Student: The surface this nanobody covers is mostly helical, mixing hydrophobic side chains with charged ones. It belongs to a ribbon-helix-helix domain-containing protein from Hyphomicrobiales.

The target sequence is: MTGAPEGLRKRSVMIAGHRTSVSLEGPFWEALQQLAAARGLSVQALIGRIDAGRAEQNLSSAIRVFVLREVQAAQTAEPLSRVGEGQG

The starting nanobody is: QVQLVESGGGVVQPGRSLRLSCAASGFTISSFNGGWYRQAPGKQRELVASIWDFDNLKNYADSVKGRFTISRDNSKNTMYLQMNSLKPEDTAVYYCAKLNAFNVGQADYWGQGTQVTVSS

Computed backbone of the complex, before any changes:
């Protein structure tokens, strides 16, 4: 078994006792799994929290924006490294 | 550029309270996903509380649930740990940290630590 598909996949999830569907590419799903694990949540629980805050946005789109924002936040929080002080 | 400075540690008797502060600086526009770790002598460092910027989700280690409360004041870029009903088992160096959003239990930055000693 090699690499998960990176194409769009429809996924059924349970949120607060009711079934819903999201369509996400593999890399977004994998990132969402990591983000949930870091918070001590199941993926369904994290999706539920995103769903609660999404106003008029499509749920799949809200998830992608959430993932993008977390990636962006991780990048801007990286310390200034002493580039060129390492061997290389 | 990111700096985390803890304060508020000390020596207290069992059953008393302490409030730790973690002043953060060097962030330009980033969210703060924060945590408090502790390391007792001879033990591994453990995450005792976390607070997540997106939805203000708070998590606690079982050993401190109901006694410790994490909070933050974004206008002061400061995170707090209120520690009530302290026990000798809470004796440790406490570190504030900026948590990695993608890697469980990992921090991007650490403070220098502040000692908390609970003894009679």
């Amino acid at each position: 078994m090699t690499g998960a598909p990176e194409g769009l996949r429809k996924r059924s999830v349970m949120i607060a006792g009711h079934r819903t569907s999201v369509s996400l590419e593999g890399p977004f799903w994998e990132a969402l799994q990591q983000l949930a694990a870091a918070r001590g949540l199941s993926v369904q629980a994290l999706i539920g929290r995103i769903d609660a805050g999404r106003a008029e946005q499509n749920l799949s789109s809200a998830i992608r924006v959430f993932v993008l924002r977390e990636v962006q936040a991780a990048q801007t929080a990286e310390p200034l490294s002493r580039v060129g002080e390492g061997q290389g | 550029q990111v700096q985390l400075v803890e304060s508020g540690g000390g020596v207290v008797q069992p059953g008393r309270s302490l409030r730790l502060s973690c002043a953060a600086s060097g962030f330009t526009i980033s969210s703060f996903n924060g945590g408090w770790y502790r390391q007792a002598p001879g033990k591994q460092r453990e995450l005792v509380a976390s607070i997540w910027d997106f939805d203000n989700l708070k998590n606690y280690a079982d050993s401190v649930k109901g006694r410790f409360t994490i909070s933050r004041d974004n206008s002061k870029n400061t995170m707090y740990l209120q520690m009530n009903s302290l026990k000798p088992e809470d004796t440790a160096v406490y570190y504030c940290a900026k948590l990695n959003a993608f890697n469980v239990g990992q921090a991007d930055y650490w403070g220098q630590g502040t000692q908390v000693t609970v003894s009679s």

Tutor: Every structure and binding outcome here is computed, not measured. Numbering runs sequentially along each chain, without an antibody scheme, and all changes are in the binder.

Student: What about Asn103Leu/Val104Tyr in CDR3? Asn103 grazes target Ala38, and Val104 rests on target Ala37 and Ala38.

Tutor: The pair is predicted to be neutral, so the start remains the running best. Contacts are unchanged, suggesting that extra bulk finds little more to touch.

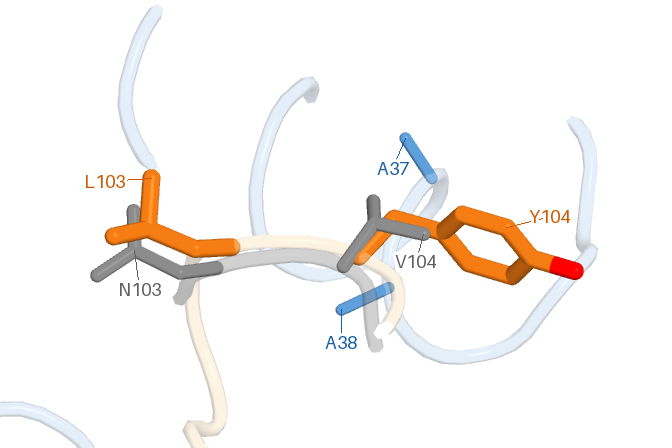
Asn103Leu/Val104Tyr by Ala37 and Ala38, with old side chains gray, new ones orange and target residues blue. The close-ups each come from a single predicted structure, whose polar contacts are dashed; a bond that most other predictions lack is treated as absent in the text.

Student: In CDR2, Asp55 forms a salt bridge with target Arg49, and Asn59 hydrogen-bonds to target Arg39's backbone. How does Asp55Glu/Asn59Tyr fare?

Tutor: It scores far below the start, with no reliable pose. Longer side chains may upset the polar geometry, though neither can be blamed alone.

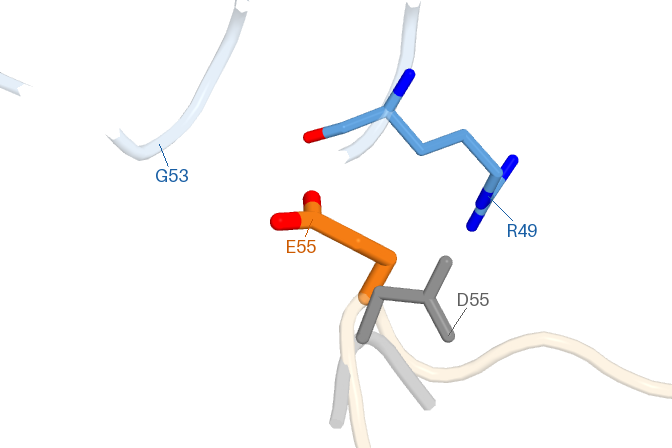
Asp55Glu overlaid on the earlier pose, near target Arg49 and Gly53.

Student: Ser30Val/Asn59Ser changes that same asparagine, plus a CDR1 serine with no consistent contact. What happens?

Tutor: This candidate is predicted to be harmless, but is not kept. The pose shifts, Val30 makes no lasting contact, and Ser59 only brushes target Arg39, so that hydrogen bond seems dispensable here.

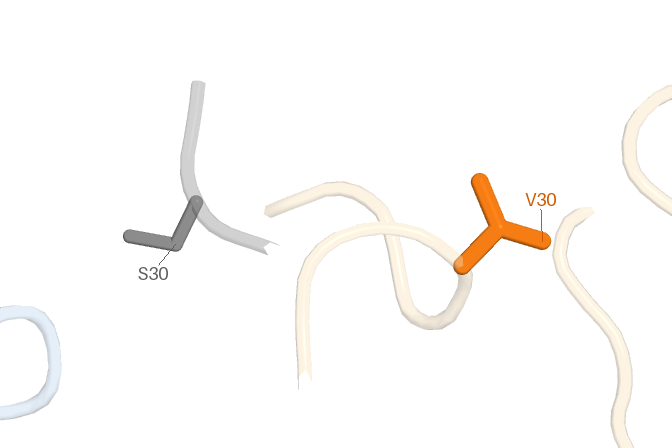
Ser30Val, with the old binder overlaid on the new pose.

Student: And Ala101Pro/Asn103Met? Both old residues skim target Ala38, and Ala101 also skims target Gln34, Leu35, Arg39 and Glu70.

Tutor: Predicted affinity is higher, and this becomes the running best. Pro101 sits against target Ala74, while Met103 merely grazes target Ala38 and Val104 stops packing there. Proline may stiffen the loop while adding nonpolar contact, but its contribution isn't isolated.

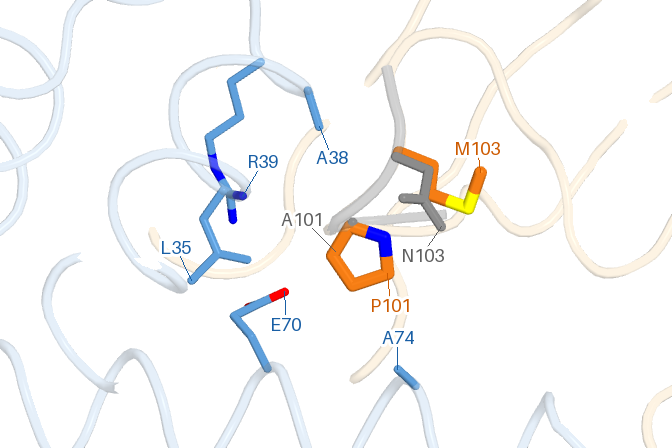
Ala101Pro/Asn103Met among target Leu35, Ala38, Arg39, Glu70 and Ala74.

Student: Phe54 contacts target Ile50 and Phe66, while Leu57 lies against target Arg39, Leu41 and Arg49. What does Phe54Tyr/Leu57Asp do?

Tutor: It is predicted to be very harmful, and no convincing pose emerges. Burying a hydroxyl or a charge in these nonpolar contacts is probably costly.

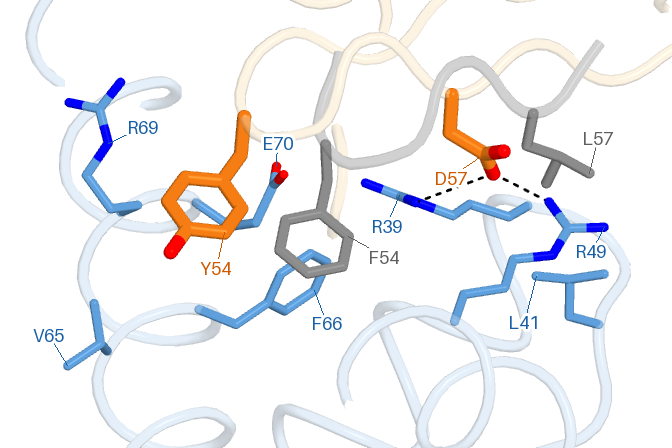
Phe54Tyr/Leu57Asp near target Arg39, Leu41, Arg49 and Phe66.

Student: How about Trp52Glu/Phe54Ile, changing that phenylalanine and the tryptophan covering target Ala38 and Arg39?

Tutor: Predicted affinity is much lower. Glu52 and binder Asp53 form salt bridges with target Arg39, and Ile54 meets target Arg49 and Phe66. However, Leu57 loses target Arg39 and Leu41, and binder Asn33 loses its hydrogen bond to target Glu70. Charge pairing apparently cannot cover these losses.

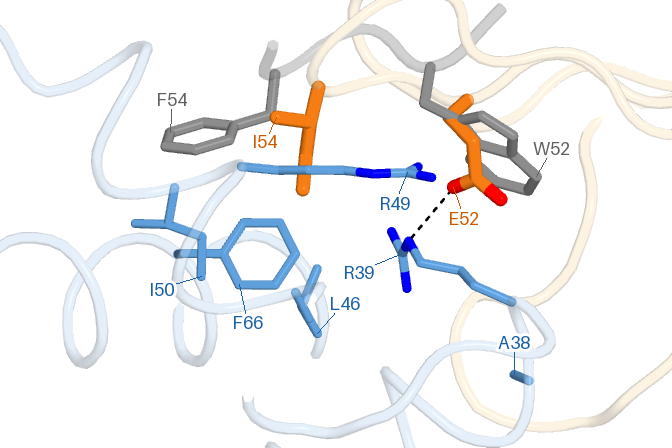
Trp52Glu/Phe54Ile with target Ala38, Arg39, Arg49 and Phe66.

Student: Trp52Leu/Asn100Gly replaces the same tryptophan and an asparagine that hardly reaches target Ala38. The result?

Tutor: It scores far below the running best, without a dependable pose. Position 52 may need a ring, or glycine may loosen CDR3.

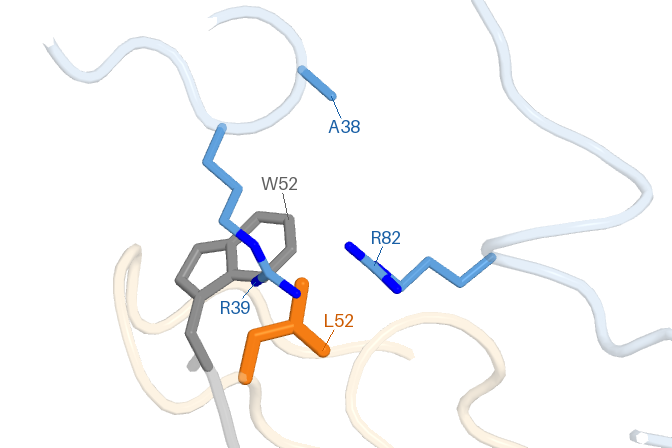
Trp52Leu near target Ala38, Arg39 and Arg82.

Student: What of Trp52Tyr/Asp55Ile, changing the ring over target Ala38 and Arg39 and the acid paired with target Arg49?

Tutor: That is predicted to be deleterious. Tyr52 hydrogen-bonds to target Ala38's backbone, and Ile55 contacts target Arg39, Leu46, Arg49 and Phe66. The lost salt bridge may outweigh those gains, or tyrosine may fit poorly.

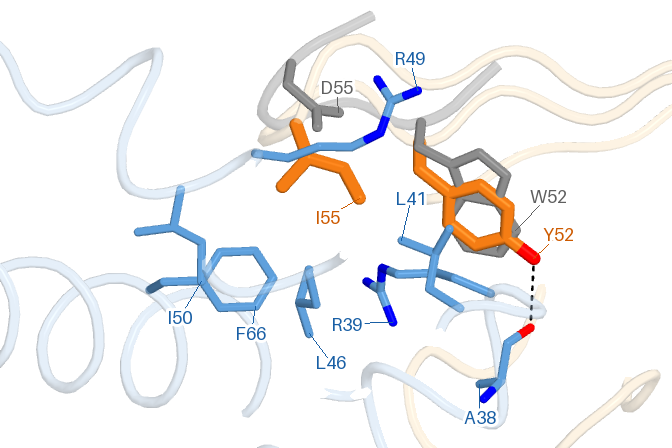
Trp52Tyr/Asp55Ile among target Ala38, Arg39, Leu46, Arg49 and Phe66.

Student: Val104 now rests on target Ala37, and Tyr109 on target Ala77. How does Val104Ile/Tyr109Pro compare?

Tutor: It scores below the running best. Ile104 moves to target Ala38, while Pro109 has no stable contact. Losing the tyrosine's packing or constraining the backbone could be responsible.

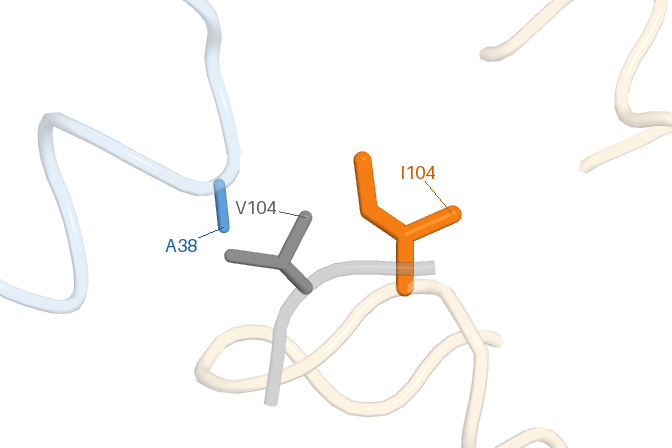
Val104Ile beside target Ala38, with the old binder overlaid on the new pose.

Student: Leu57Phe/Tyr109Arg alters that tyrosine and the leucine against target Arg39, Leu41 and Arg49. What follows?

Tutor: Much lower predicted affinity. Phe57 keeps target Leu41 and Arg49 but loses Arg39, and Arg109 only brushes target Glu78. Both positions plausibly pack less well.

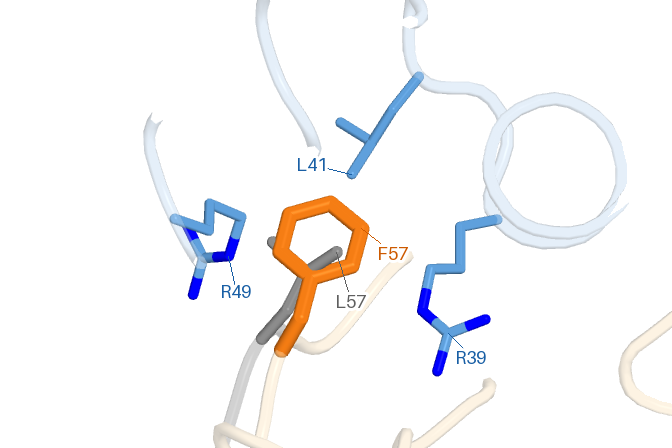
Leu57Phe with target Arg39, Leu41 and Arg49.

Student: And Asn59Glu/Tyr109Met, where the old residues meet target Arg39's backbone and Ala77, respectively?

Tutor: This is predicted to be strongly deleterious. The pose shifts, Glu59 scarcely reaches target Arg39, and Met109 has no regular partner. Asn33's bond to target Glu70 also goes, so the cost may be spread across the interface.

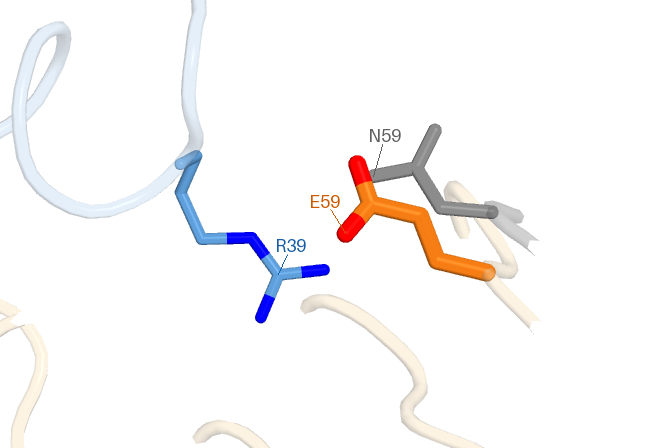
Asn59Glu beside target Arg39.

Student: What about Trp52Phe/Phe54Ile? Trp52 covers target Ala38 and Arg39, and Phe54 meets target Ile50 and Phe66.

Tutor: The pair is predicted to be beneficial and joins Pro101 and Met103 in the running best. Phe52 keeps target Arg39, and Ile54 lies against target Phe66, Arg69 and Glu70. Binder Asp55 gains a salt bridge to target Arg39, a backbone hydrogen bond with Arg49 and contact with Phe66. Smaller hydrophobic residues may let CDR2 settle closer. Since Ile54 fares badly alongside Glu52, the combination seems to matter.

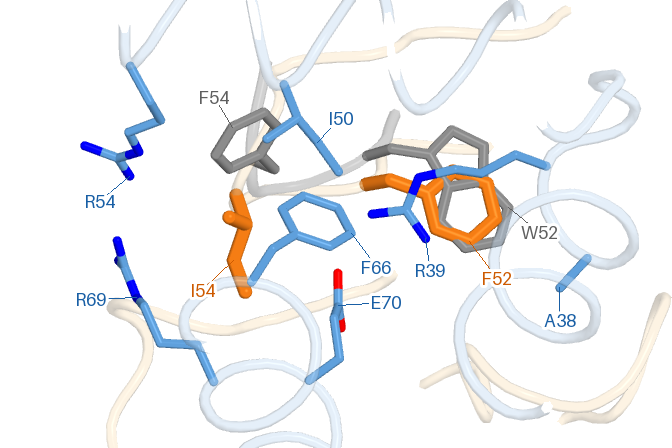
Trp52Phe/Phe54Ile among target Ala38, Arg39, Ile50, Phe66, Arg69 and Glu70.

Student: Here Phe27 touches target Ala77, and Pro101 touches target Leu35, Glu70 and Ala74. How does Phe27Asp/Pro101Lys do?

Tutor: It scores far below the new running best, and its pose is uncertain. Charges probably suit these largely nonpolar contacts poorly, even with target Glu70 nearby.

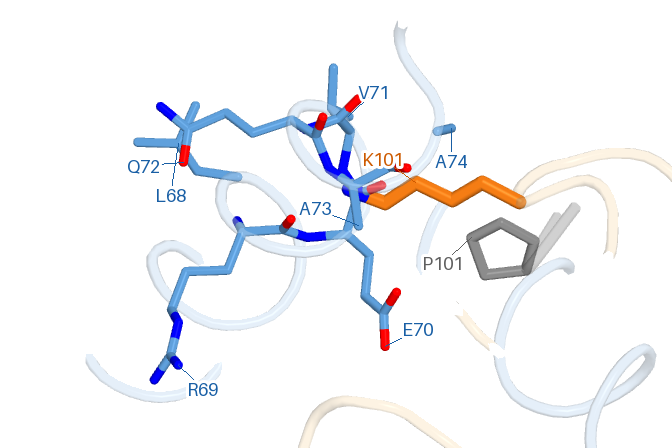
Pro101Lys overlaid on the earlier pose, near target Glu70, Val71 and Ala74.

Student: Consider Leu57Asn/Phe102Leu. Leu57 still meets target Arg39, Leu41 and Arg49, while Phe102 spans target Gln34, Leu35, Glu70, Val71 and Ala74.

Tutor: Predicted affinity is far lower. Asn57 loses target Leu41, and Leu102 retains only target Leu35. Leucine seems too small to replace the ring, though the polar residue at 57 may also cost.

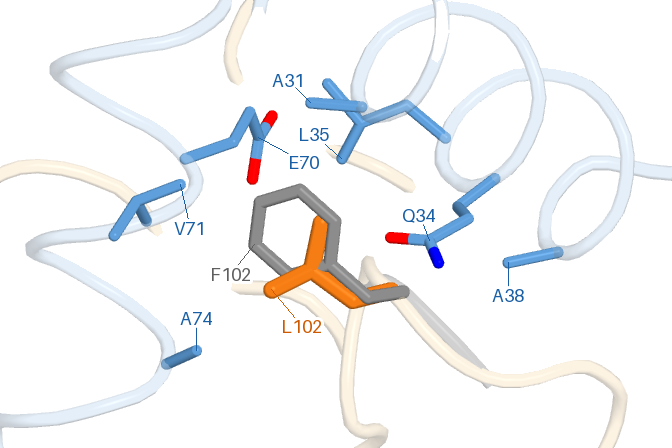
Phe102Leu among target Gln34, Leu35, Glu70, Val71 and Ala74.

Student: With Phe52 on target Arg39, and Ile54 on target Phe66, Arg69 and Glu70, what does Phe52Tyr/Ile54Phe do?

Tutor: It is predicted to be very harmful. Tyr52 bonds to target Ala38's backbone, while Phe54 returns to target Ile50 and Phe66, leaving Arg69 and Glu70. The added bulk may undo CDR2's fit.

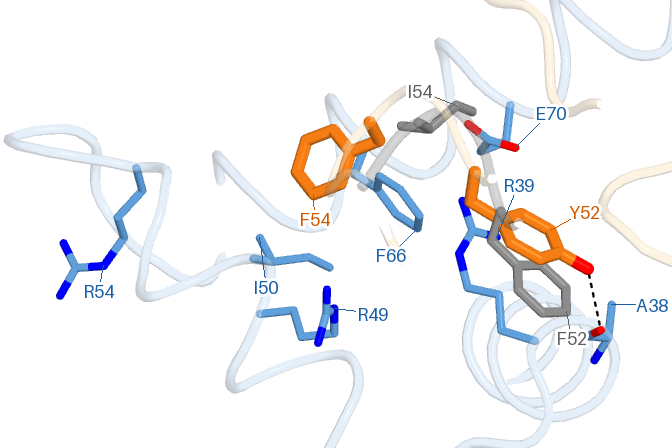
Phe52Tyr/Ile54Phe near target Ala38, Arg39, Ile50, Phe66 and Glu70.

Student: And Phe32Tyr/Ile54Phe, changing that isoleucine and a CDR1 residue without lasting contact?

Tutor: This candidate scores far below the running best. Tyr32 reaches target Ala73 and hydrogen-bonds to Thr76, but the pose shifts. Asp55 loses target Phe66 and its backbone bond with Arg49, and binder Asp53 approaches the like-charged target Glu70. Suspicion again falls on Phe54, without isolating it.

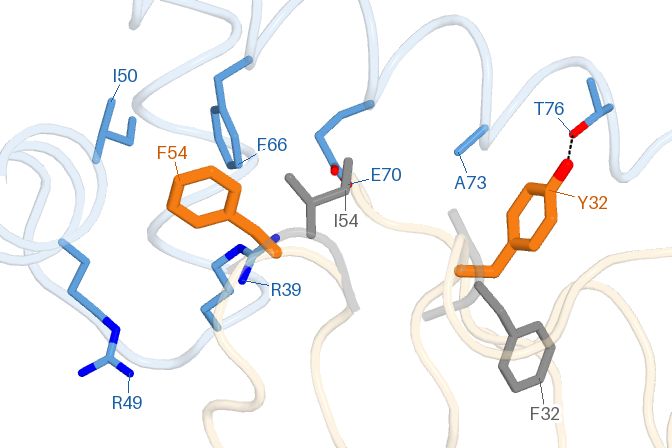
Phe32Tyr/Ile54Phe with target Ile50, Phe66, Glu70, Ala73 and Thr76.

Student: What about Phe52Tyr/Pro101Val, replacing the ring on target Arg39 and the proline on target Leu35, Glu70 and Ala74?

Tutor: Predicted affinity is much lower. Tyr52 again bonds to target Ala38's backbone, but Val101 keeps only target Leu35, and Phe102 loses target Gln34. Poorer CDR3 packing is a plausible cause, although tyrosine may contribute.

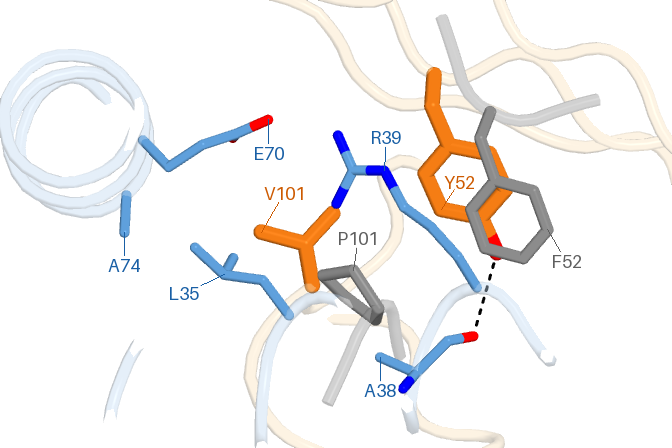
Phe52Tyr/Pro101Val among target Leu35, Ala38, Arg39, Glu70 and Ala74.

Student: Which design is best overall?

Tutor: The one carrying Trp52Phe/Phe54Ile/Ala101Pro/Asn103Met. It scores far above the start, with a confidently predicted interface.

Its sequence is: QVQLVESGGGVVQPGRSLRLSCAASGFTISSFNGGWYRQAPGKQRELVASIFDIDNLKNYADSVKGRFTISRDNSKNTMYLQMNSLKPEDTAVYYCAKLNPFMVGQADYWGQGTQVTVSS

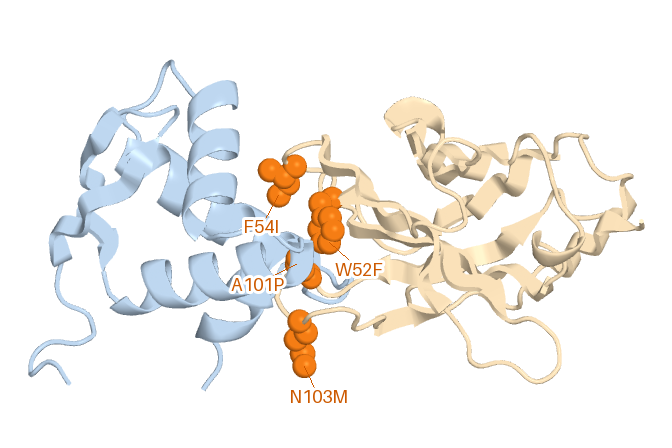
The final complex, with the target pale blue, the binder pale orange and side chains differing from the start as orange spheres.

Student: So what does this target want from a binder?

Tutor: In CDR2, the predictions favor moderately sized hydrophobic residues around one short acid. Phe52 rests on target Arg39, Ile54 on target Phe66, and Leu57 on target Leu41 and the neighboring arginines, while Asp55 pairs with target Arg39 and Arg49. In CDR3, they favor compact Pro101 and aromatic Phe102 against target Leu35, Glu70 and Ala74. CDR1's Asn33 adds a hydrogen bond to target Glu70. Binder positions 30, 103 and 104 look more tolerant.

Because the changes come in pairs, single-position rules remain inferences. Still, the predictions discourage polar or charged replacements at the hydrophobic contacts, shrinking Phe102, and enlarging the Phe52 and Ile54 pair, even when a new hydrogen bond or salt bridge appears.